Side-chain requirements for a minibinder against a DUF1934 protein

The site on the DUF1934 domain-containing protein from Sporolactobacillus poses a mixed chemical problem. Its strands and loops present aromatic and aliphatic side chains among charged and polar groups, so a binder must cover nonpolar surface without leaving those groups short of partners. All structures and outcomes here are computed, and none rests on a binding measurement.

Target sequence: MKTRNAEIVFTSRMNGHGQSDQEQKTTAVLRGRIGVSGSSLYLSFSDKIADVGPADYTVRISGNEALILRKGALPMRQPLLLGTTMDGTYETAFGLMETKATAEKIETVSDSSGNSGSVHLVYELNMQGQSVGKLTLDYHYMVN

The 68-residue minibinder meets the site with two helices and the loop between them.

Starting design: MSARGRKLSRAEIRELARVATRVIIRFLARVIHGPGPPETPAERRERRRAKRELERLAAELMEAERLQ

Modelled complex:
């Protein structure tokens, strides 16, 4: 699979958290790569998790499914399937956490050139049997 | 904590542990599936307090079970 260098603007929003009615929002500008293989879109990028270390992310999106993977610091794997609860894992300093995610949206848009586009993921998340809330992840990419 | 100066029942221990666990989960969720900001000093203090509280409550529960 050929990959191309891209800038990725990542936005994460989380609401429904127990102690706050307000949405939590994070934005990061990342340098990474995009690739297409068959019906799958791949995004990869690296980032340093503060006070933990470097991490490498891969996000795959194909039709009604996606996978979010992190290697290095705080390893994590979360499959997503539209309308279905999917089991994932999250290795933390507190131990291996079991997650469950139920996707409400798995959407991609690309311009006609394939040089820019977006990924929009919306899912409910549970960790160790406790509701975390609804997460919205947006990736806006542009090939360099 | 309301526990200072008296013994907690097992139900009180479990409720306080549930509250402290929520704080820990909120912290863990900040970077669960993507990049996130570093903890603020206030958030770090809250996380450390919640962790110490869970450790204390676990010790109290273990002691209560030994005496049963």
């Amino acid at each position: 699979m050929k990959t191309r260098n891209a800038e990725i603007v990542f936005t994460s929003r989380m609401n429904g958290h127990g102690q706050s009615d307000q949405e939590q929002k994070t934005t990061a500008v990342l340098r990474g790569r995009i690739g297409v293989s068959g019906s799958s879109l791949y995004l990869s990028f690296s980032d340093k998790i503060a006070d933990v270390g470097p991490a490498d992310y891969t996000v795959r999106i194909s039709g009604n499914e996606a996978l979010i993977l992190r290697k290095g610091a705080l390893p994590m794997r979360q499959p997503l399937l539209l309308g279905t609860t999917m089991d994932g894992t999250y290795e933390t300093a507190f131990g291996l956490m079991e997650t469950k995610a139920t996707a409400e949206k798995i959407e991609t848009v690309s311009d006609s050139s394939g040089n820019s586009g977006s990924v929009h993921l919306v899912y409910e998340l549970n960790m160790q049997g406790q509701s975390v809330g609804k997460l919205t992840l947006d990736y806006h990419y542009m090939v360099n | 904590m309301s526990a200072r100066g008296r013994k907690l029942s097992r139900a009180e221990i479990r409720e306080l542990a549930r509250v402290a666990t929520r704080v820990i989960i909120r912290f863990l969720a900040r970077v669960i599936h993507g990049p996130g900001p570093p903890e603020t000093p206030a958030e770090r203090r809250e996380r450390r307090r919640a962790k110490r509280e869970l450790e204390r409550l676990a010790a109290e529960l273990m002691e209560a079970e030994r005496l049963q």

Each variant is made from and compared with the template, meaning the best design so far.

(1) G34Y replaces a loop glycine that only grazes target F10, Y57 and R70. Predicted affinity falls sharply. The variant cannot be placed on the target with confidence, so no contacts can be assigned to the tyrosine. The loop may lack room for a ring, or may need a backbone conformation that favors glycine.

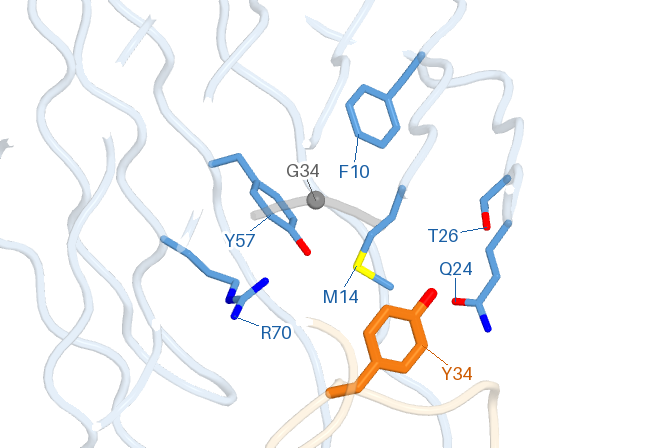
G34Y laid onto the template's pose near target F10, Y57 and R70, with the old side chain gray, the new one orange and target residues blue. Dashes in these pictures mark polar contacts in a single prediction; the text follows the consensus of the predictions, so the two can differ.

(2) H33N changes a loop histidine that rests against target I68, M76, Q78, Y123 and L125 and hydrogen-bonds to Y123. The variant is a poorer predicted binder. Its pose is uncertain, but asparagine, though able to hydrogen-bond, probably cannot fill this largely nonpolar pocket as the ring does.

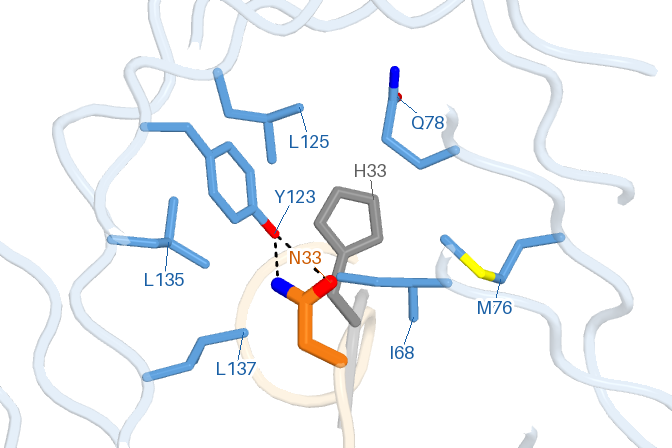
H33N among target I68, M76, Q78, Y123 and L125.

(3) A58Y edits a helix 2 alanine with no consistent target contact. The variant is superior by the score and becomes the template. The tyrosine lies against target F94, suggesting that its ring spans a gap that a methyl group cannot. Changes in helix 1 may also contribute: binder R18, T21 and R22 engage target Q130, while binder I24 leaves target F94 and binder L28 loses its contact with target T92 and backbone hydrogen bond to target Y90.

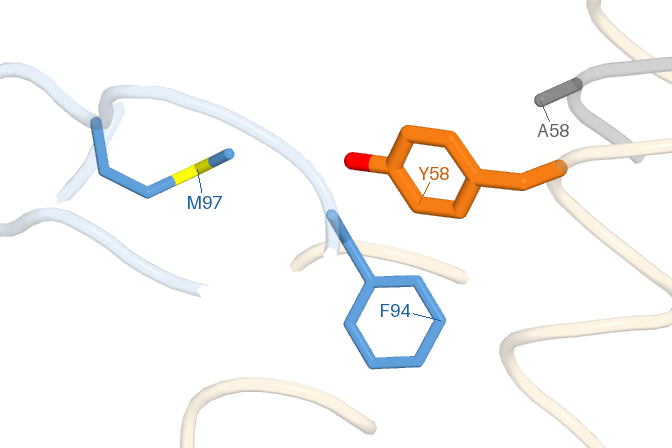
A58Y beside target F94 and M97, with the previous binder laid onto the new pose.

(4) P37G replaces a loop proline that sits against target T26. Predicted affinity rises sharply, and the edit is carried forward. The glycine only brushes target T27 and A28, while binder R30 takes up contact with target T26. Removing proline's backbone constraint plausibly lets the loop settle into a better fit.

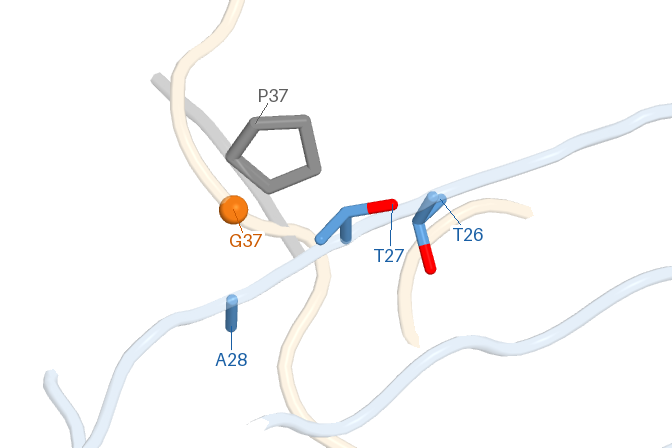
P37G near target T26, T27 and A28.

(5) L54A shortens a helix 2 leucine that contacts target F94. The result is a better predicted binder and the new template. Alanine still touches that ring, and binder I24 regains contact with it. The smaller side chain may let target F94 fit more closely between the helices.

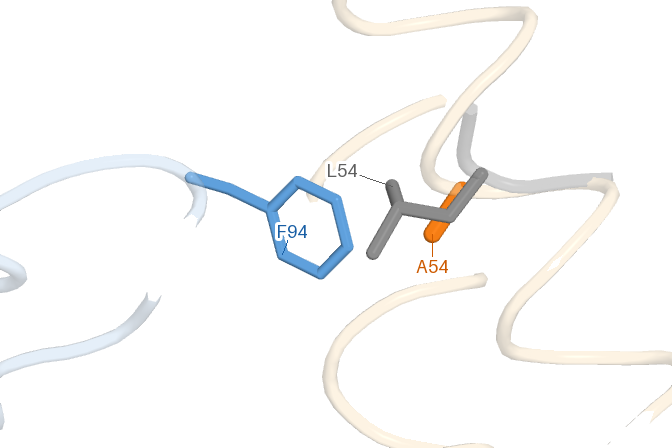
L54A beside target F94.

(6) G34F replaces the loop glycine, still in marginal contact with target F10, Y57 and R70. The variant is far inferior by the score. The phenylalanine lies against target Q24. Although other contacts form, binder L28 loses target L74 and Y90, and binder R30 loses target T26, suggesting that the ring forces the binder to shift.

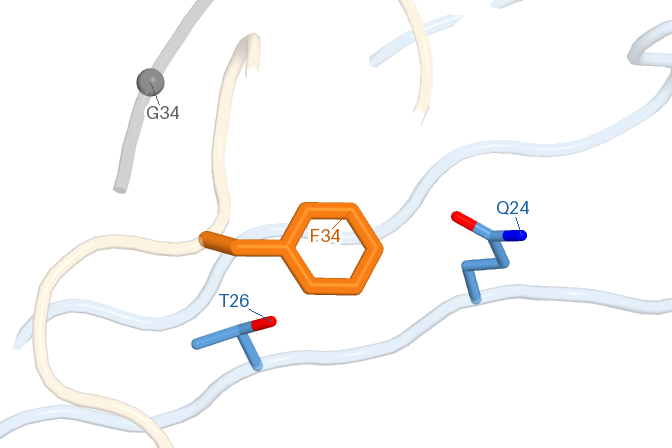
G34F near target Q24 and T26, with the template laid onto the new pose.

(7) P38N changes a loop proline that lightly touches target T27. Predicted affinity falls steeply. The asparagine forms a backbone-to-backbone hydrogen bond with target T27, while binder I32 loses target M14. These contacts hardly explain so large a fall; this proline may help hold the loop in shape.

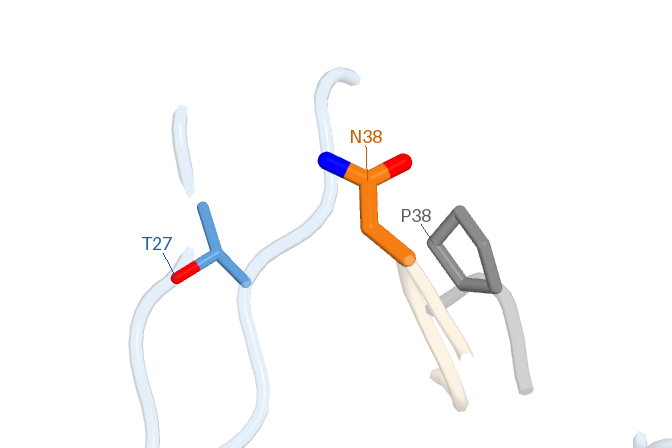
P38N beside target T27.

(8) I25Y replaces a helix 1 isoleucine nestled against target M127 and V132. The variant is inferior by the score. Tyrosine keeps the V132 contact and hydrogen-bonds to the backbone of target S131, as binder Y58 now does to that of target F94. However, binder L28 loses target M127, so disturbed nonpolar packing may outweigh the added bonds.

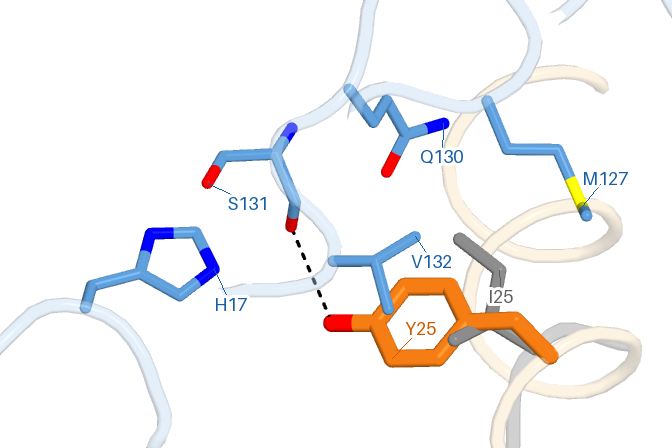
I25Y near target M127, S131 and V132.

(9) T21V edits a helix 1 threonine lying against target Q128 and Q130. Predicted affinity is essentially unchanged, and the template keeps threonine. Valine has nearly the same shape and meets both glutamines, which suggests that the hydroxyl contributes little.

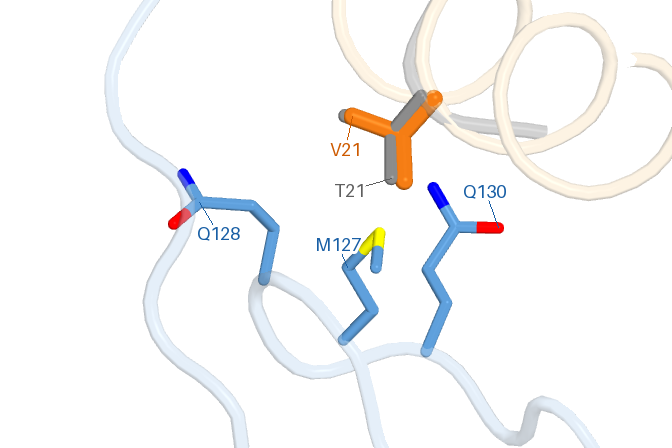
T21V near target M127, Q128 and Q130.

(10) A29I enlarges a helix 1 alanine that just reaches target M14 and Q24. The variant is about level by the score and is not adopted. Isoleucine settles against target M14 and binder P35 gains a backbone hydrogen bond to target T26, but binder I32 loses target M14. The gains and loss may cancel.

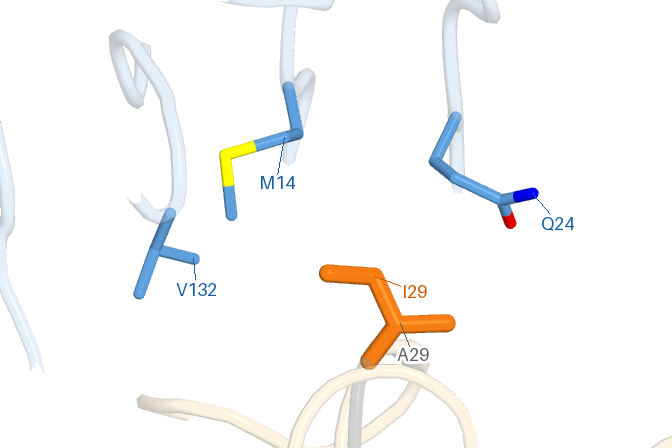
A29I near target M14, Q24 and V132.

(11) R30I replaces the loop arginine that rests on target T26. This is a much poorer predicted binder. Isoleucine makes only glancing contact with target Q24. Its short, branched side chain probably lacks the reach and flexibility that bring arginine to target T26.

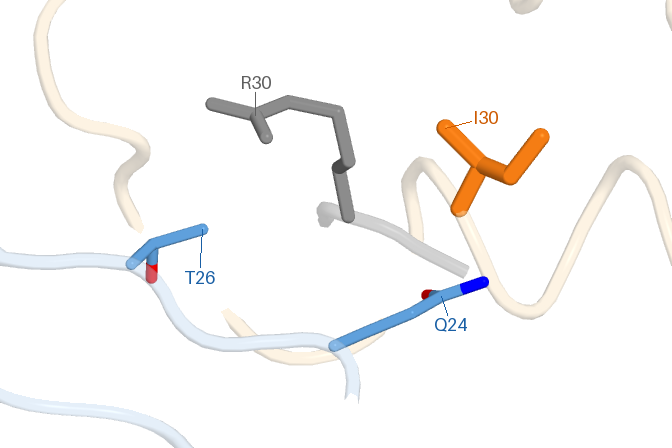
R30I near target Q24 and T26.

(12) E12Q neutralizes a helix 1 glutamate that makes no lasting target contact. Predicted affinity holds roughly steady, and the template stands. Glutamine also stays clear of the target, which likely explains why this charge matters little.

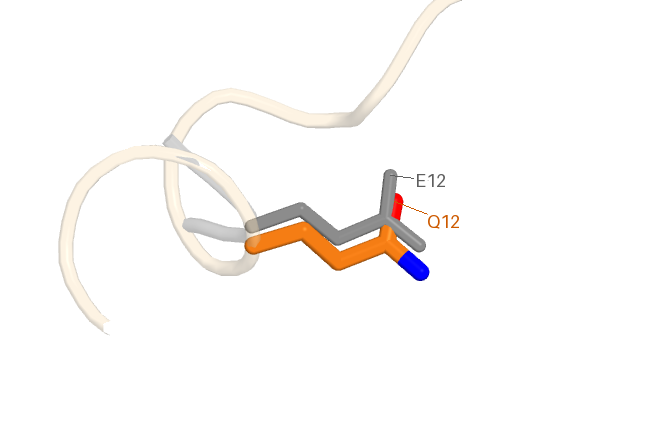
E12Q, with no target residue close enough to be drawn.

(13) R47V changes a helix 2 arginine that forms a salt bridge with target D51. The variant is a comparable predicted binder and is not carried forward. Valine makes no stable target contact, and binder I32 loses its backbone hydrogen bond to target R70. The bridge may be dispensable because binder R48 also pairs with target D51 in the template.

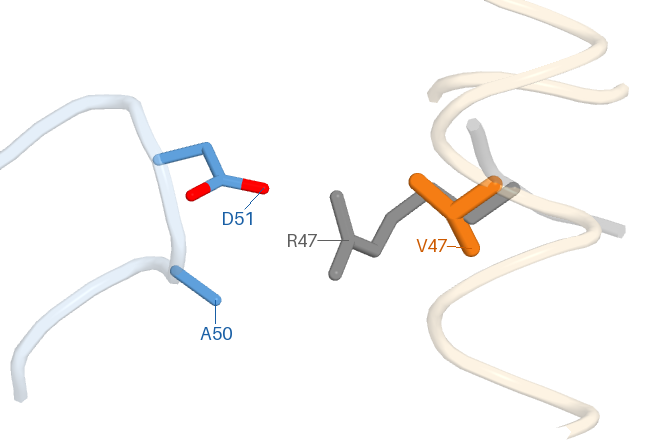
R47V near target A50 and D51.

(14) V31A trims a loop valine that touches target I49 and makes backbone hydrogen bonds to target R70 and Y90. The two designs are about equal by the score, so valine stays. Alanine loses the I49 contact but keeps both bonds, suggesting that this position works mainly through its backbone.

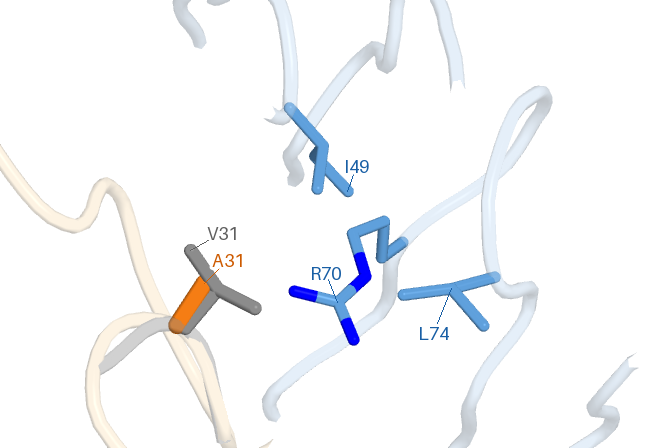
V31A near target I49, R70 and L74.

(15) G34W replaces the loop glycine that skims target F10, Y57 and R70. Predicted affinity falls by a wide margin. Tryptophan only grazes target T26, D47, I49 and Y57. Some contacts appear elsewhere, but binder R18 and T21 lose target Q130, and binder I25 loses target V132. All three aromatic edits are consistent with crowding or a need for glycine's backbone freedom.

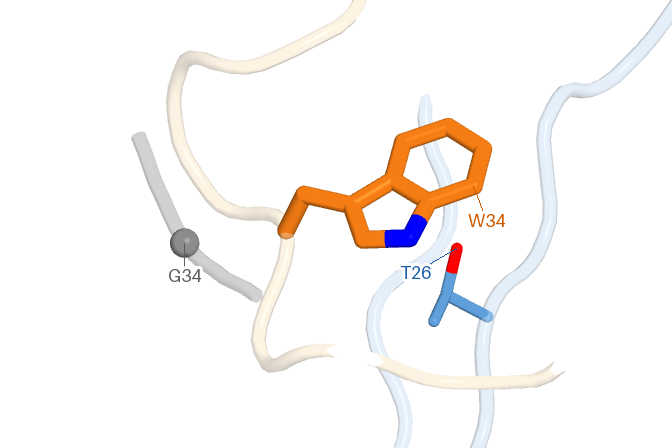
G34W near target T26, with the template laid onto the new pose.

(16) T21Q lengthens the helix 1 side chain that contacts target Q128 and Q130. The variant is a poorer predicted binder. Glutamine trades that packing for a hydrogen bond to the backbone of target Q128. Binder I25 gains contact with target Q130, but binder R18 loses its backbone hydrogen bond there. Since valine is tolerated, a compact, branched side chain seems to fit better.

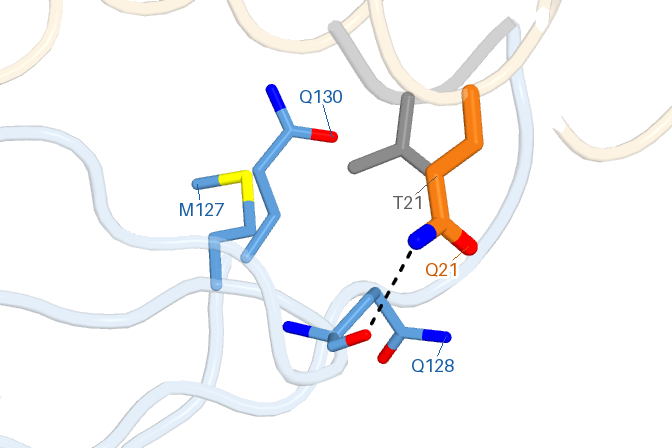
T21Q near target M127, Q128 and Q130.

The best design of the series carries P37G+L54A+A58Y. It is far superior to the start by the score, and its interface is predicted with confidence.

Final design: MSARGRKLSRAEIRELARVATRVIIRFLARVIHGPGGPETPAERRERRRAKREAERLYAELMEAERLQ

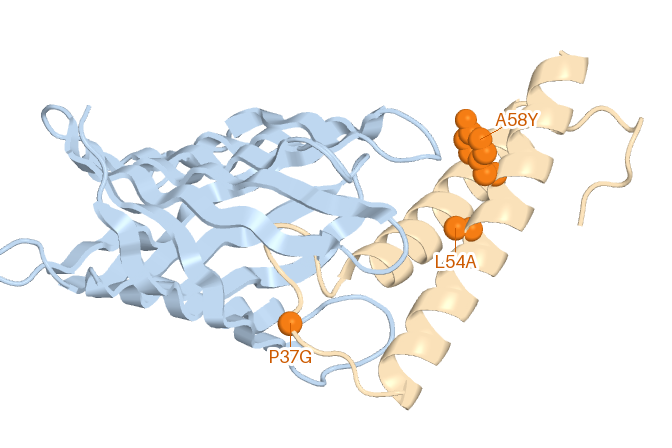
The final complex, with the target pale blue, the binder pale orange and the side chains that differ from the start as orange spheres.

In the binder's loop, the predictions favor H33 in the pocket around target Y123, a long arginine at 30 reaching target T26, glycine at 34 and 37, and proline at 38. The modelled interface also uses backbone hydrogen bonds from binder positions 31 and 32 to target R70 and Y90, and packing by binder L28, I32 and P35, three side chains left untested.

On the helices, the predictions favor threonine or valine at 21, an aliphatic isoleucine at 25, and a small residue at 54 with tyrosine at 58 around target F94. Binder positions 12, 29, 31 and 47 tolerate the edits tried. The predictions argue against aromatic rings at 34, asparagine at 33 or 38, isoleucine at 30, and larger residues at 21 or 25 that gain a hydrogen bond at the expense of packing.